Shaping an antibody Fv against CsgE

This site posed a mixed chemical problem: a helical face with exposed hydrocarbon side chains among acidic and basic ones, next to a largely polar tail. A binder had to cover the oily surface without leaving nearby polar groups short of partners. The target was CsgE, a component of bacterial curli assembly. All structures and binding effects described here came from computational prediction, not from experiment.

Target sequence: MLKKLILLVLLFTPVSQADEIELGGMVLDRTISRFGKDFFFYYTSYWRDIPSTNGITVVIHEQVYPQAGTYLWVEMEQTKIFQTYFGRRQNDVKKMAEKAILISINEVARVKADSVFDTPQDNNF

Starting Fv: VH: QVQLVESGGGSVQPGRSLRLSCEASGFEFRFAIMHWVRQPPGKGLEWVSSILPLSLSTAYADSVKGRFTISRDNARNSLYLQMNSLRLEDTAFYYCAKFAYFRDSGTFVIKYWGQGTLVTVSS VL: QSVLTQPPSASGTPGQRVTISCSGSSSNIGGNNVYWYQQLPGTAPKLLIYRTNKRPSGVPDRFSGSRSGTSASLAISGLRSEDEADYYCAATDIDDDYIYVFGTGTKVTVL

Predicted starting complex, target first:
Amino acid sequence: MLKKLILLVLLFTPVSQADEIELGGMVLDRTISRFGKDFFFYYTSYWRDIPSTNGITVVIHEQVYPQAGTYLWVEMEQTKIFQTYFGRRQNDVKKMAEKAILISINEVARVKADSVFDTPQDNNF
Amino acid sequence: QVQLVESGGGSVQPGRSLRLSCEASGFEFRFAIMHWVRQPPGKGLEWVSSILPLSLSTAYADSVKGRFTISRDNARNSLYLQMNSLRLEDTAFYYCAKFAYFRDSGTFVIKYWGQGTLVTVSS
Amino acid sequence: QSVLTQPPSASGTPGQRVTISCSGSSSNIGGNNVYWYQQLPGTAPKLLIYRTNKRPSGVPDRFSGSRSGTSASLAISGLRSEDEADYYCAATDIDDDYIYVFGTGTKVTVL
């Protein structure tokens, strides 16, 4: 891990490595199963297109129940914004990641706007 | 405030094509979930098609699959419906519509509508 | 393929309560994914109820929604002349929130 960071700095340019890490929001992988890893893969591929995510942390959690399936939830800034339960037979992990990212787009807007939302309320996304 | 303005309606013969446009303003169009909903004169509402942002999925009613194509141009804040192989039963007012997000329930729902544009298919 | 079925008409006098039923299936109405729209003559639909029983801001509390099994209901209490309109239920697919089905519509007449 440290060697990869050093190698990246050596290969491209030296100067702005620390600032590069602070660009955009973070998505942390706490998934366990193949379904969780696939969800994380799709989610992060979409996350990069959301603007103004710097300073926002997302955590993707999973609780696996070996005989029943998995419970997966997405936490943004310590708030659960999306949850789903995958049975032993999964339909479409990509569709679930799409739903989570649509919710994430709206929640990023709310977090940046800092509590302007009323309930019930919509936003301009 | 959200505004949606449809255009491109008209009269055409069966088998021909027509393209509808919807000009959007008052929101970040590129992240919006957009829809076409139609209503034959004097009849009920029928969902036609939806398009998700970020080059995500599109969806179509069975009655229009293979004939209609929904698309968007985020630079122009425009939604489109390309209608090919038009049939008599496609005669309707066509509404451009937008989802709203309600945080209290994590719900997306069609809330914003244009005024509609009339498509008439007749011989 | 599913169609949400509504009575074609309903009526009441001012001040009365009118209810409108909406029948569907487990693939659409089986959850809290039911919506109601009001369409005044010559206008676009207006959202009255989302997620079975919730009202957006600006909708009076005399409009209420409920669900039981695969059927939903809109109630209009304290009926007023401005409530004369067409009313549509709608539902999303249980897995895909952007796939819609609308009800057949109910014309409410205020006598």

Numbering runs sequentially along each chain, not by an antibody scheme. Binder residues are marked VH or VL, and unmarked residues belong to the target.

Round 1 made the substitution VH Ser105Thr, at a CDR-H3 serine with no stable target contact. The predicted verdict was that it made no real difference. Threonine found no partner either, and the starting design stayed in place.

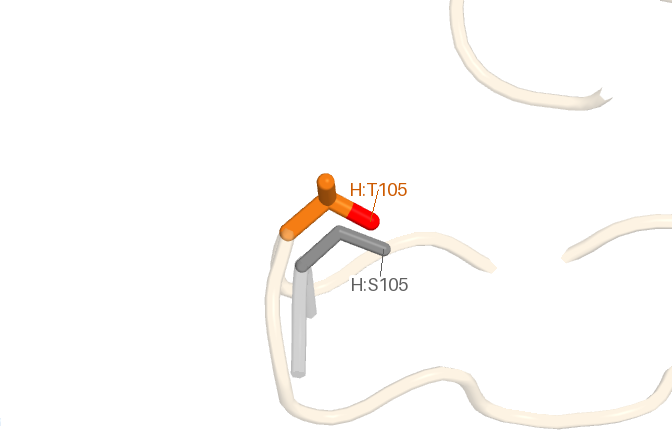
VH Ser105Thr, with no target residue near enough to draw; in close-ups the old side chain is gray, the new one orange and target residues blue. Dashes in these pictures mark polar contacts in a single prediction; the discussion ignores those that don't recur across predictions.

Round 2 combined VH Tyr101Ala with VL Asp96Trp. The tyrosine had rested against the target's Asn106 and hydrogen-bonded to Glu107, while the aspartate had formed a salt bridge with Lys95. The variant was predicted to associate far less readily than the best design so far. No reliable pose emerged. Neither replacement could supply the original polar interaction, but their separate effects were unresolved.

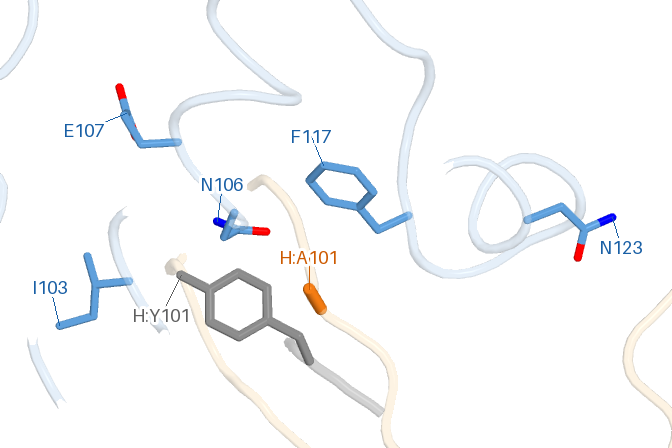
VH Tyr101Ala with the target's Ile103, Asn106 and Glu107.

Round 3 tried VH Tyr101His alone, replacing the same partner of Asn106 and Glu107. There was reason to expect weaker binding, and the complex could not be placed with confidence. Histidine is aromatic and polar but shorter, so it may have failed to span both target residues.

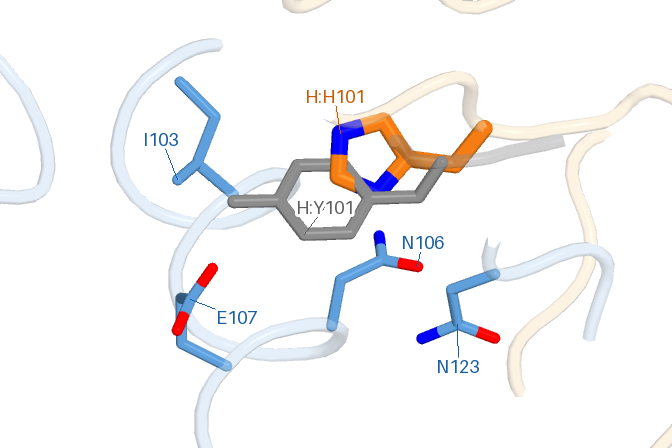
VH Tyr101His beside the target's Asn106 and Glu107.

Round 4 introduced VH Tyr112Val, where tyrosine had lain against the tail's Asp122 and hydrogen-bonded to it. The substitution was computed to be inconsequential and was not kept. Valine made no lasting contact, suggesting that the lost bond had been worth little, perhaps because water could take its place.

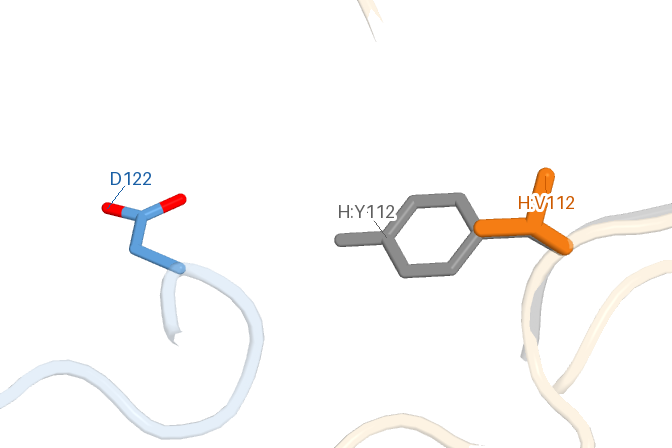
VH Tyr112Val with the target's Asp122.

Round 5 tested VH Phe108Ser. This CDR-H3 ring had covered Leu102, Ile103 and Asn106 on the target helix. The modelled variant bound far less readily and had no dependable pose. A small hydroxyl side chain probably could not shield the two aliphatic residues from water.

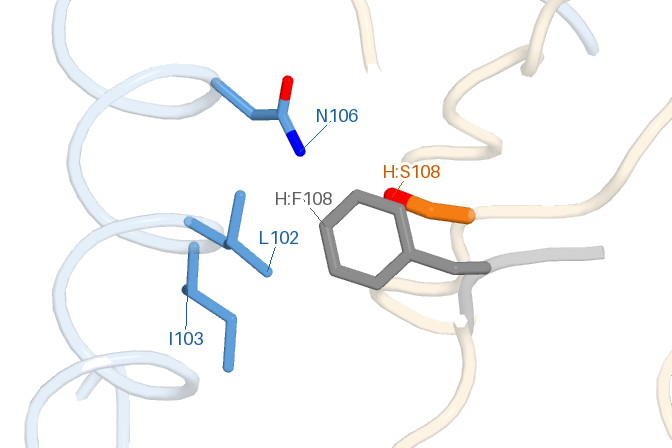
VH Phe108Ser facing the target's Leu102, Ile103 and Asn106.

Round 6 returned to the tyrosine touching Asn106 and Glu107, with VH Tyr101Ser. Binding was expected to weaken. Serine hydrogen-bonded to Asn106 but did not reach Glu107, and nearby VH Arg103 lost both its salt bridge to Glu107 and its packing against Arg110. The tyrosine may therefore have helped position its neighbour.

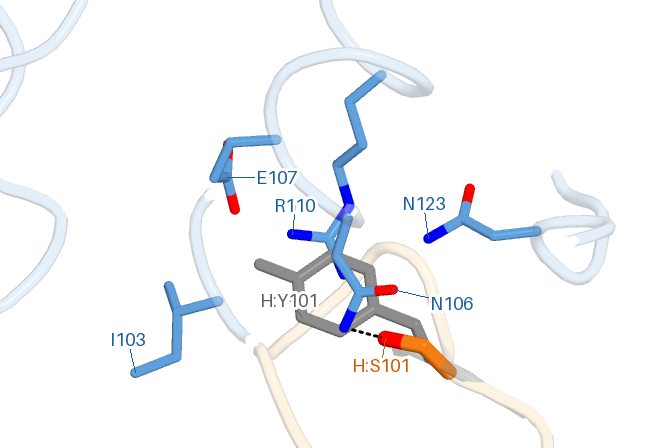
VH Tyr101Ser with the target's Asn106, Glu107 and Arg110.

Round 7 made VL Ser57Tyr, at a CDR-L2 position without a persistent target contact. The prediction judged it neutral, and it was set aside. Even the much larger tyrosine engaged nothing steadily.

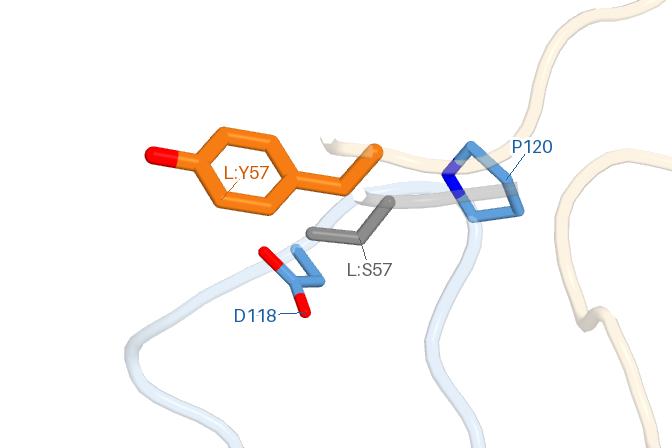
VL Ser57Tyr with the target's Asp118 and Pro120.

Round 8 tried VH Phe108Asn, again replacing the ring over Leu102, Ile103 and Asn106. Predicted association fell far below that of the best design so far, with no trustworthy pose. Since asparagine and serine fared alike, the position seemed to need bulk, nonpolar surface or both.

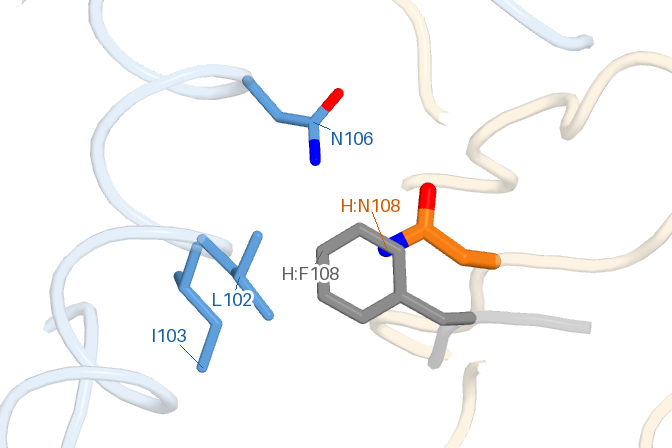
VH Phe108Asn opposite the target's Leu102, Ile103 and Asn106.

Round 9 introduced VH Gly26Asp in CDR-H1, where glycine had only grazed Asn124. Binding was expected to be neither stronger nor weaker, and the substitution was dropped. Aspartate gained no stable partner and the pose shifted, separating VH Phe27 from Asn124, and VH Glu28 and VH Phe31 from Phe125. Those tail contacts were apparently expendable.

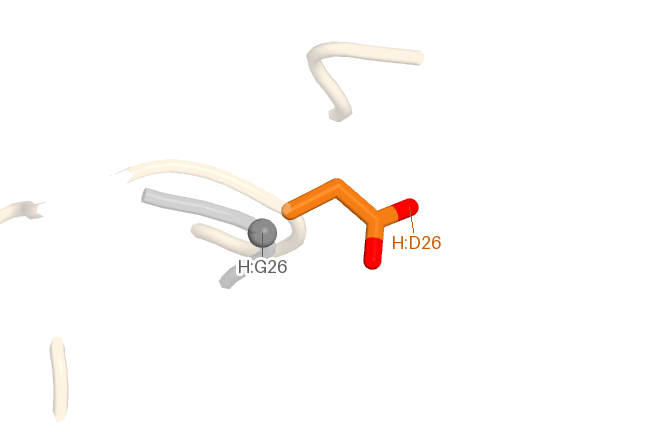
VH Gly26Asp, with no target residue within drawing range.

Round 10 tested VH Phe31Leu. This CDR-H1 phenylalanine had contacted Pro51, Ile105 and Phe125. The predicted verdict was beneficial, and the variant became the best design so far. Leucine kept Pro51 and Ile105 but let go of Phe125, while VH Phe27 lost Asn124. The contacts alone did not explain the gain, though a compact aliphatic group may have fitted the patch better.

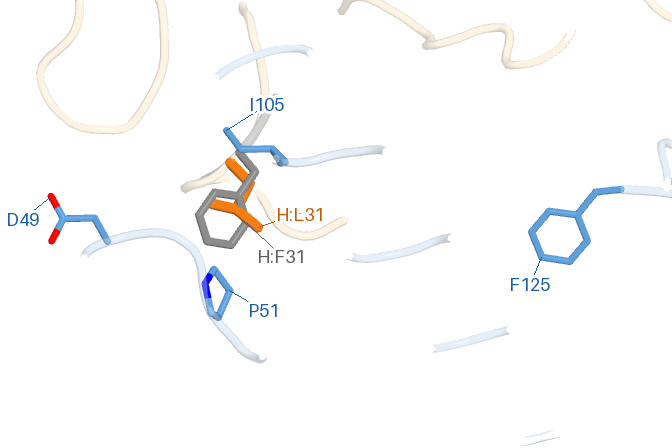
VH Phe31Leu among the target's Pro51, Ile105 and Phe125.

Round 11 made VH Leu31His, replacing the new leucine against Pro51 and Ile105. The variant was modelled to associate less readily, so leucine stayed. Histidine touched the same two residues, but these offered its ring nitrogens no side-chain hydrogen bonds. Burying a polar group there probably carried a cost.

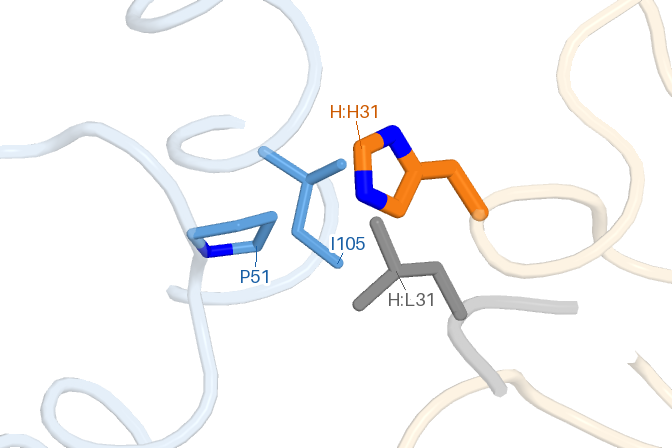
VH Leu31His against the target's Pro51 and Ile105.

Round 12 tried VH Leu56Lys in CDR-H2, where leucine had nestled against Tyr46, Glu98 and Leu102. The model gave reason to expect weaker binding. Lysine held no steady contact, despite the nearby glutamate. VH Ser55 picked up Tyr46 and a hydrogen bond to Glu98, while VH Leu54 lost Asp49. This rearrangement apparently could not repay the lost hydrophobic packing.

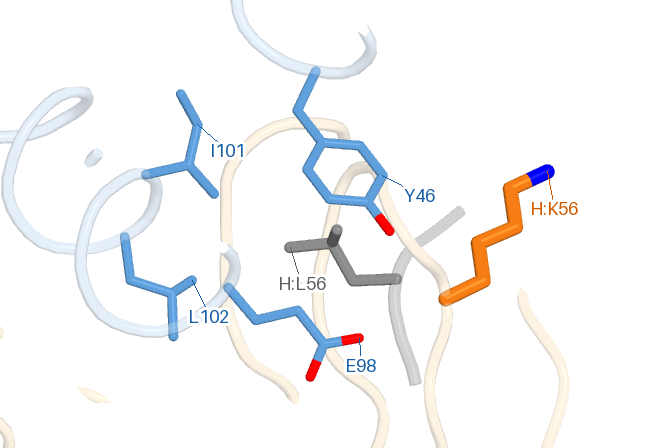
VH Leu56Lys with the target's Tyr46, Glu98 and Leu102.

Round 13 introduced VH Tyr101Ile at the position meeting Asn106 and Glu107. It was computed to be strongly detrimental, and the pose became uncertain. Isoleucine offered hydrocarbon but no side-chain hydrogen bond. Read alongside histidine and serine, this suggested that the position needed both reach and a polar tip.

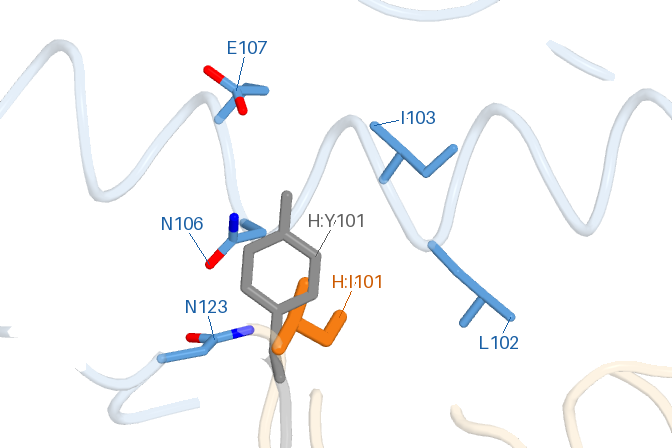
VH Tyr101Ile near the target's Ile103, Asn106 and Glu107.

Round 14 paired VH Leu54Ile with VH Arg103Glu. The leucine had touched Asp49 and Ile105, and the arginine had lain against the target's like-charged Arg110. The variant was predicted to associate far less readily, and no credible pose was found. Glutamate might have been repelled by Glu107, or isoleucine's branching might have spoiled the fit; the pair left the cause open.

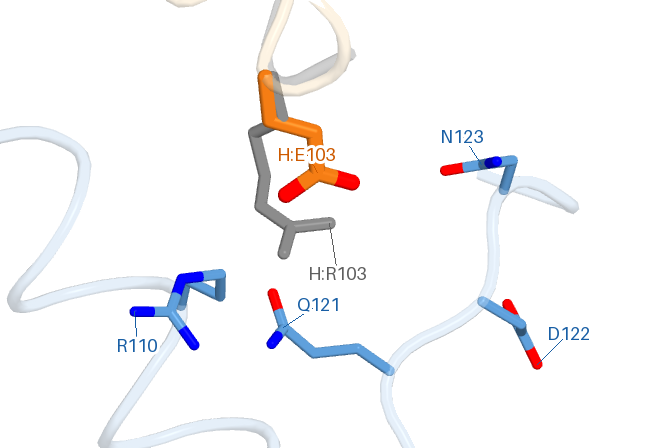
VH Arg103Glu, laid onto the earlier design's pose, with the target's Arg110, Gln121, Asp122 and Asn123.

Round 15 tested VH Ala100Gln, at a CDR-H3 alanine that by then had no stable target contact. There was reason to expect stronger binding, and the substitution joined VH Leu31 in the best design so far. Glutamine hydrogen-bonded to the backbone of Asn123, VH Lys98 bonded to that of Asn124, and VH Phe27 regained Asn124. The longer amide plausibly helped settle the tail.

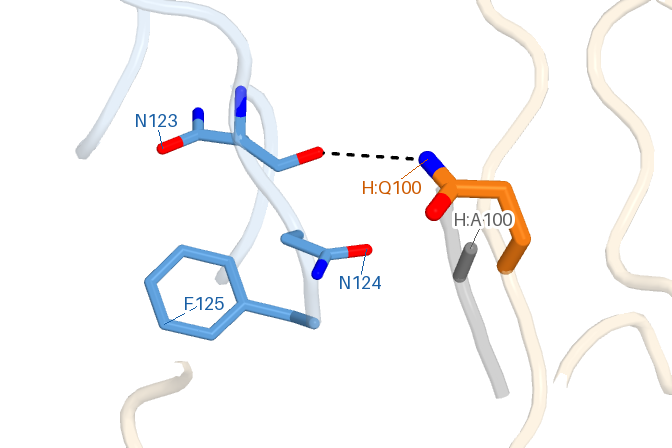
VH Ala100Gln beside the target's Asn123, Asn124 and Phe125.

Round 16 combined VH Phe99Val with VH Gly106Gln. The phenylalanine had only brushed Phe125, and the glycine had lacked a steady partner. The predicted verdict was beneficial, and both were kept. Valine still just skimmed Phe125, whereas glutamine hydrogen-bonded to the backbone of Ile81 and packed against Ile103. That wider footprint offered a possible explanation, but neither substitution was tested alone.

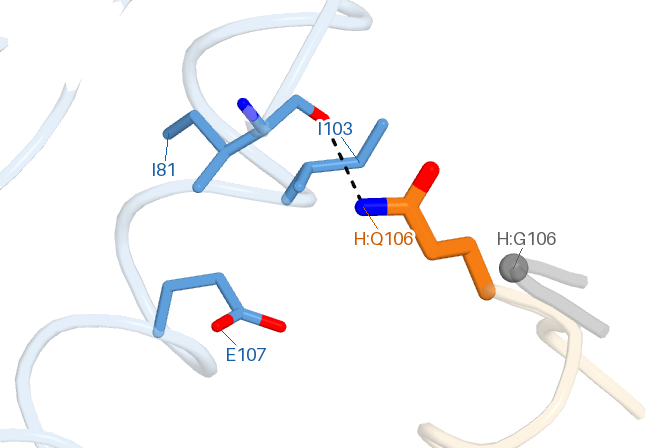
VH Gly106Gln with the target's Ile81, Ile103 and Glu107.

The best design overall carried VH Phe31Leu, Phe99Val, Ala100Gln and Gly106Gln. It was predicted to bind far better than the start, with a confidently modelled interface. In that model VH Leu31 touched Phe125 as well, while the VH Gln100 bond to Asn123 no longer appeared.

Final Fv: VH: QVQLVESGGGSVQPGRSLRLSCEASGFEFRLAIMHWVRQPPGKGLEWVSSILPLSLSTAYADSVKGRFTISRDNARNSLYLQMNSLRLEDTAFYYCAKVQYFRDSQTFVIKYWGQGTLVTVSS VL: QSVLTQPPSASGTPGQRVTISCSGSSSNIGGNNVYWYQQLPGTAPKLLIYRTNKRPSGVPDRFSGSRSGTSASLAISGLRSEDEADYYCAATDIDDDYIYVFGTGTKVTVL

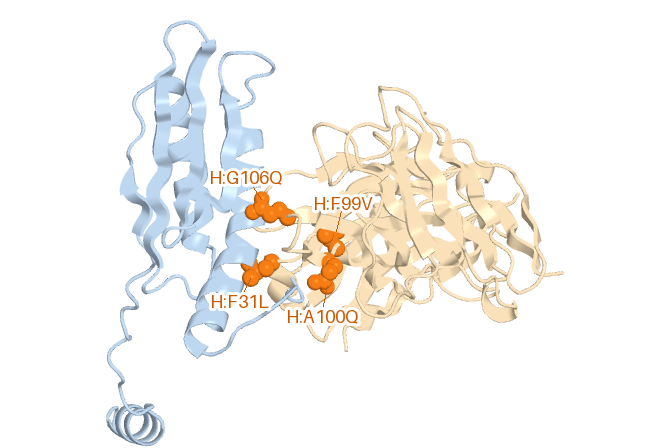
The whole final complex, with the target pale blue, the binder pale orange and side chains that differ from the start as orange spheres.

Taken together, the predictions favored hydrophobic cover for the target's helical face: phenylalanine at VH 108 over Leu102 and Ile103, leucine at VH 56 against Tyr46 and Leu102, and leucine at VH 31 against Pro51 and Ile105. VH Ile33, Leu52, Pro53 and Leu54 completed that cover, though none was varied alone. Around it, the predictions favored tyrosine at VH 101, reaching Asn106 and Glu107, and designs with glutamine at VH 100 and VH 106, where an amide could reach target backbone. The salt bridges from VH Arg103 to Glu107 and VL Asp96 to Lys95 were present in the final model, but their individual worth was untested.

The changes to avoid, by these predictions, were polar or charged residues at VH 31, 56 and 108, and shorter or purely aliphatic replacements for VH Tyr101. Substitutions that found no partner, at VH 26, 105 and 112 and VL 57, brought no predicted gain.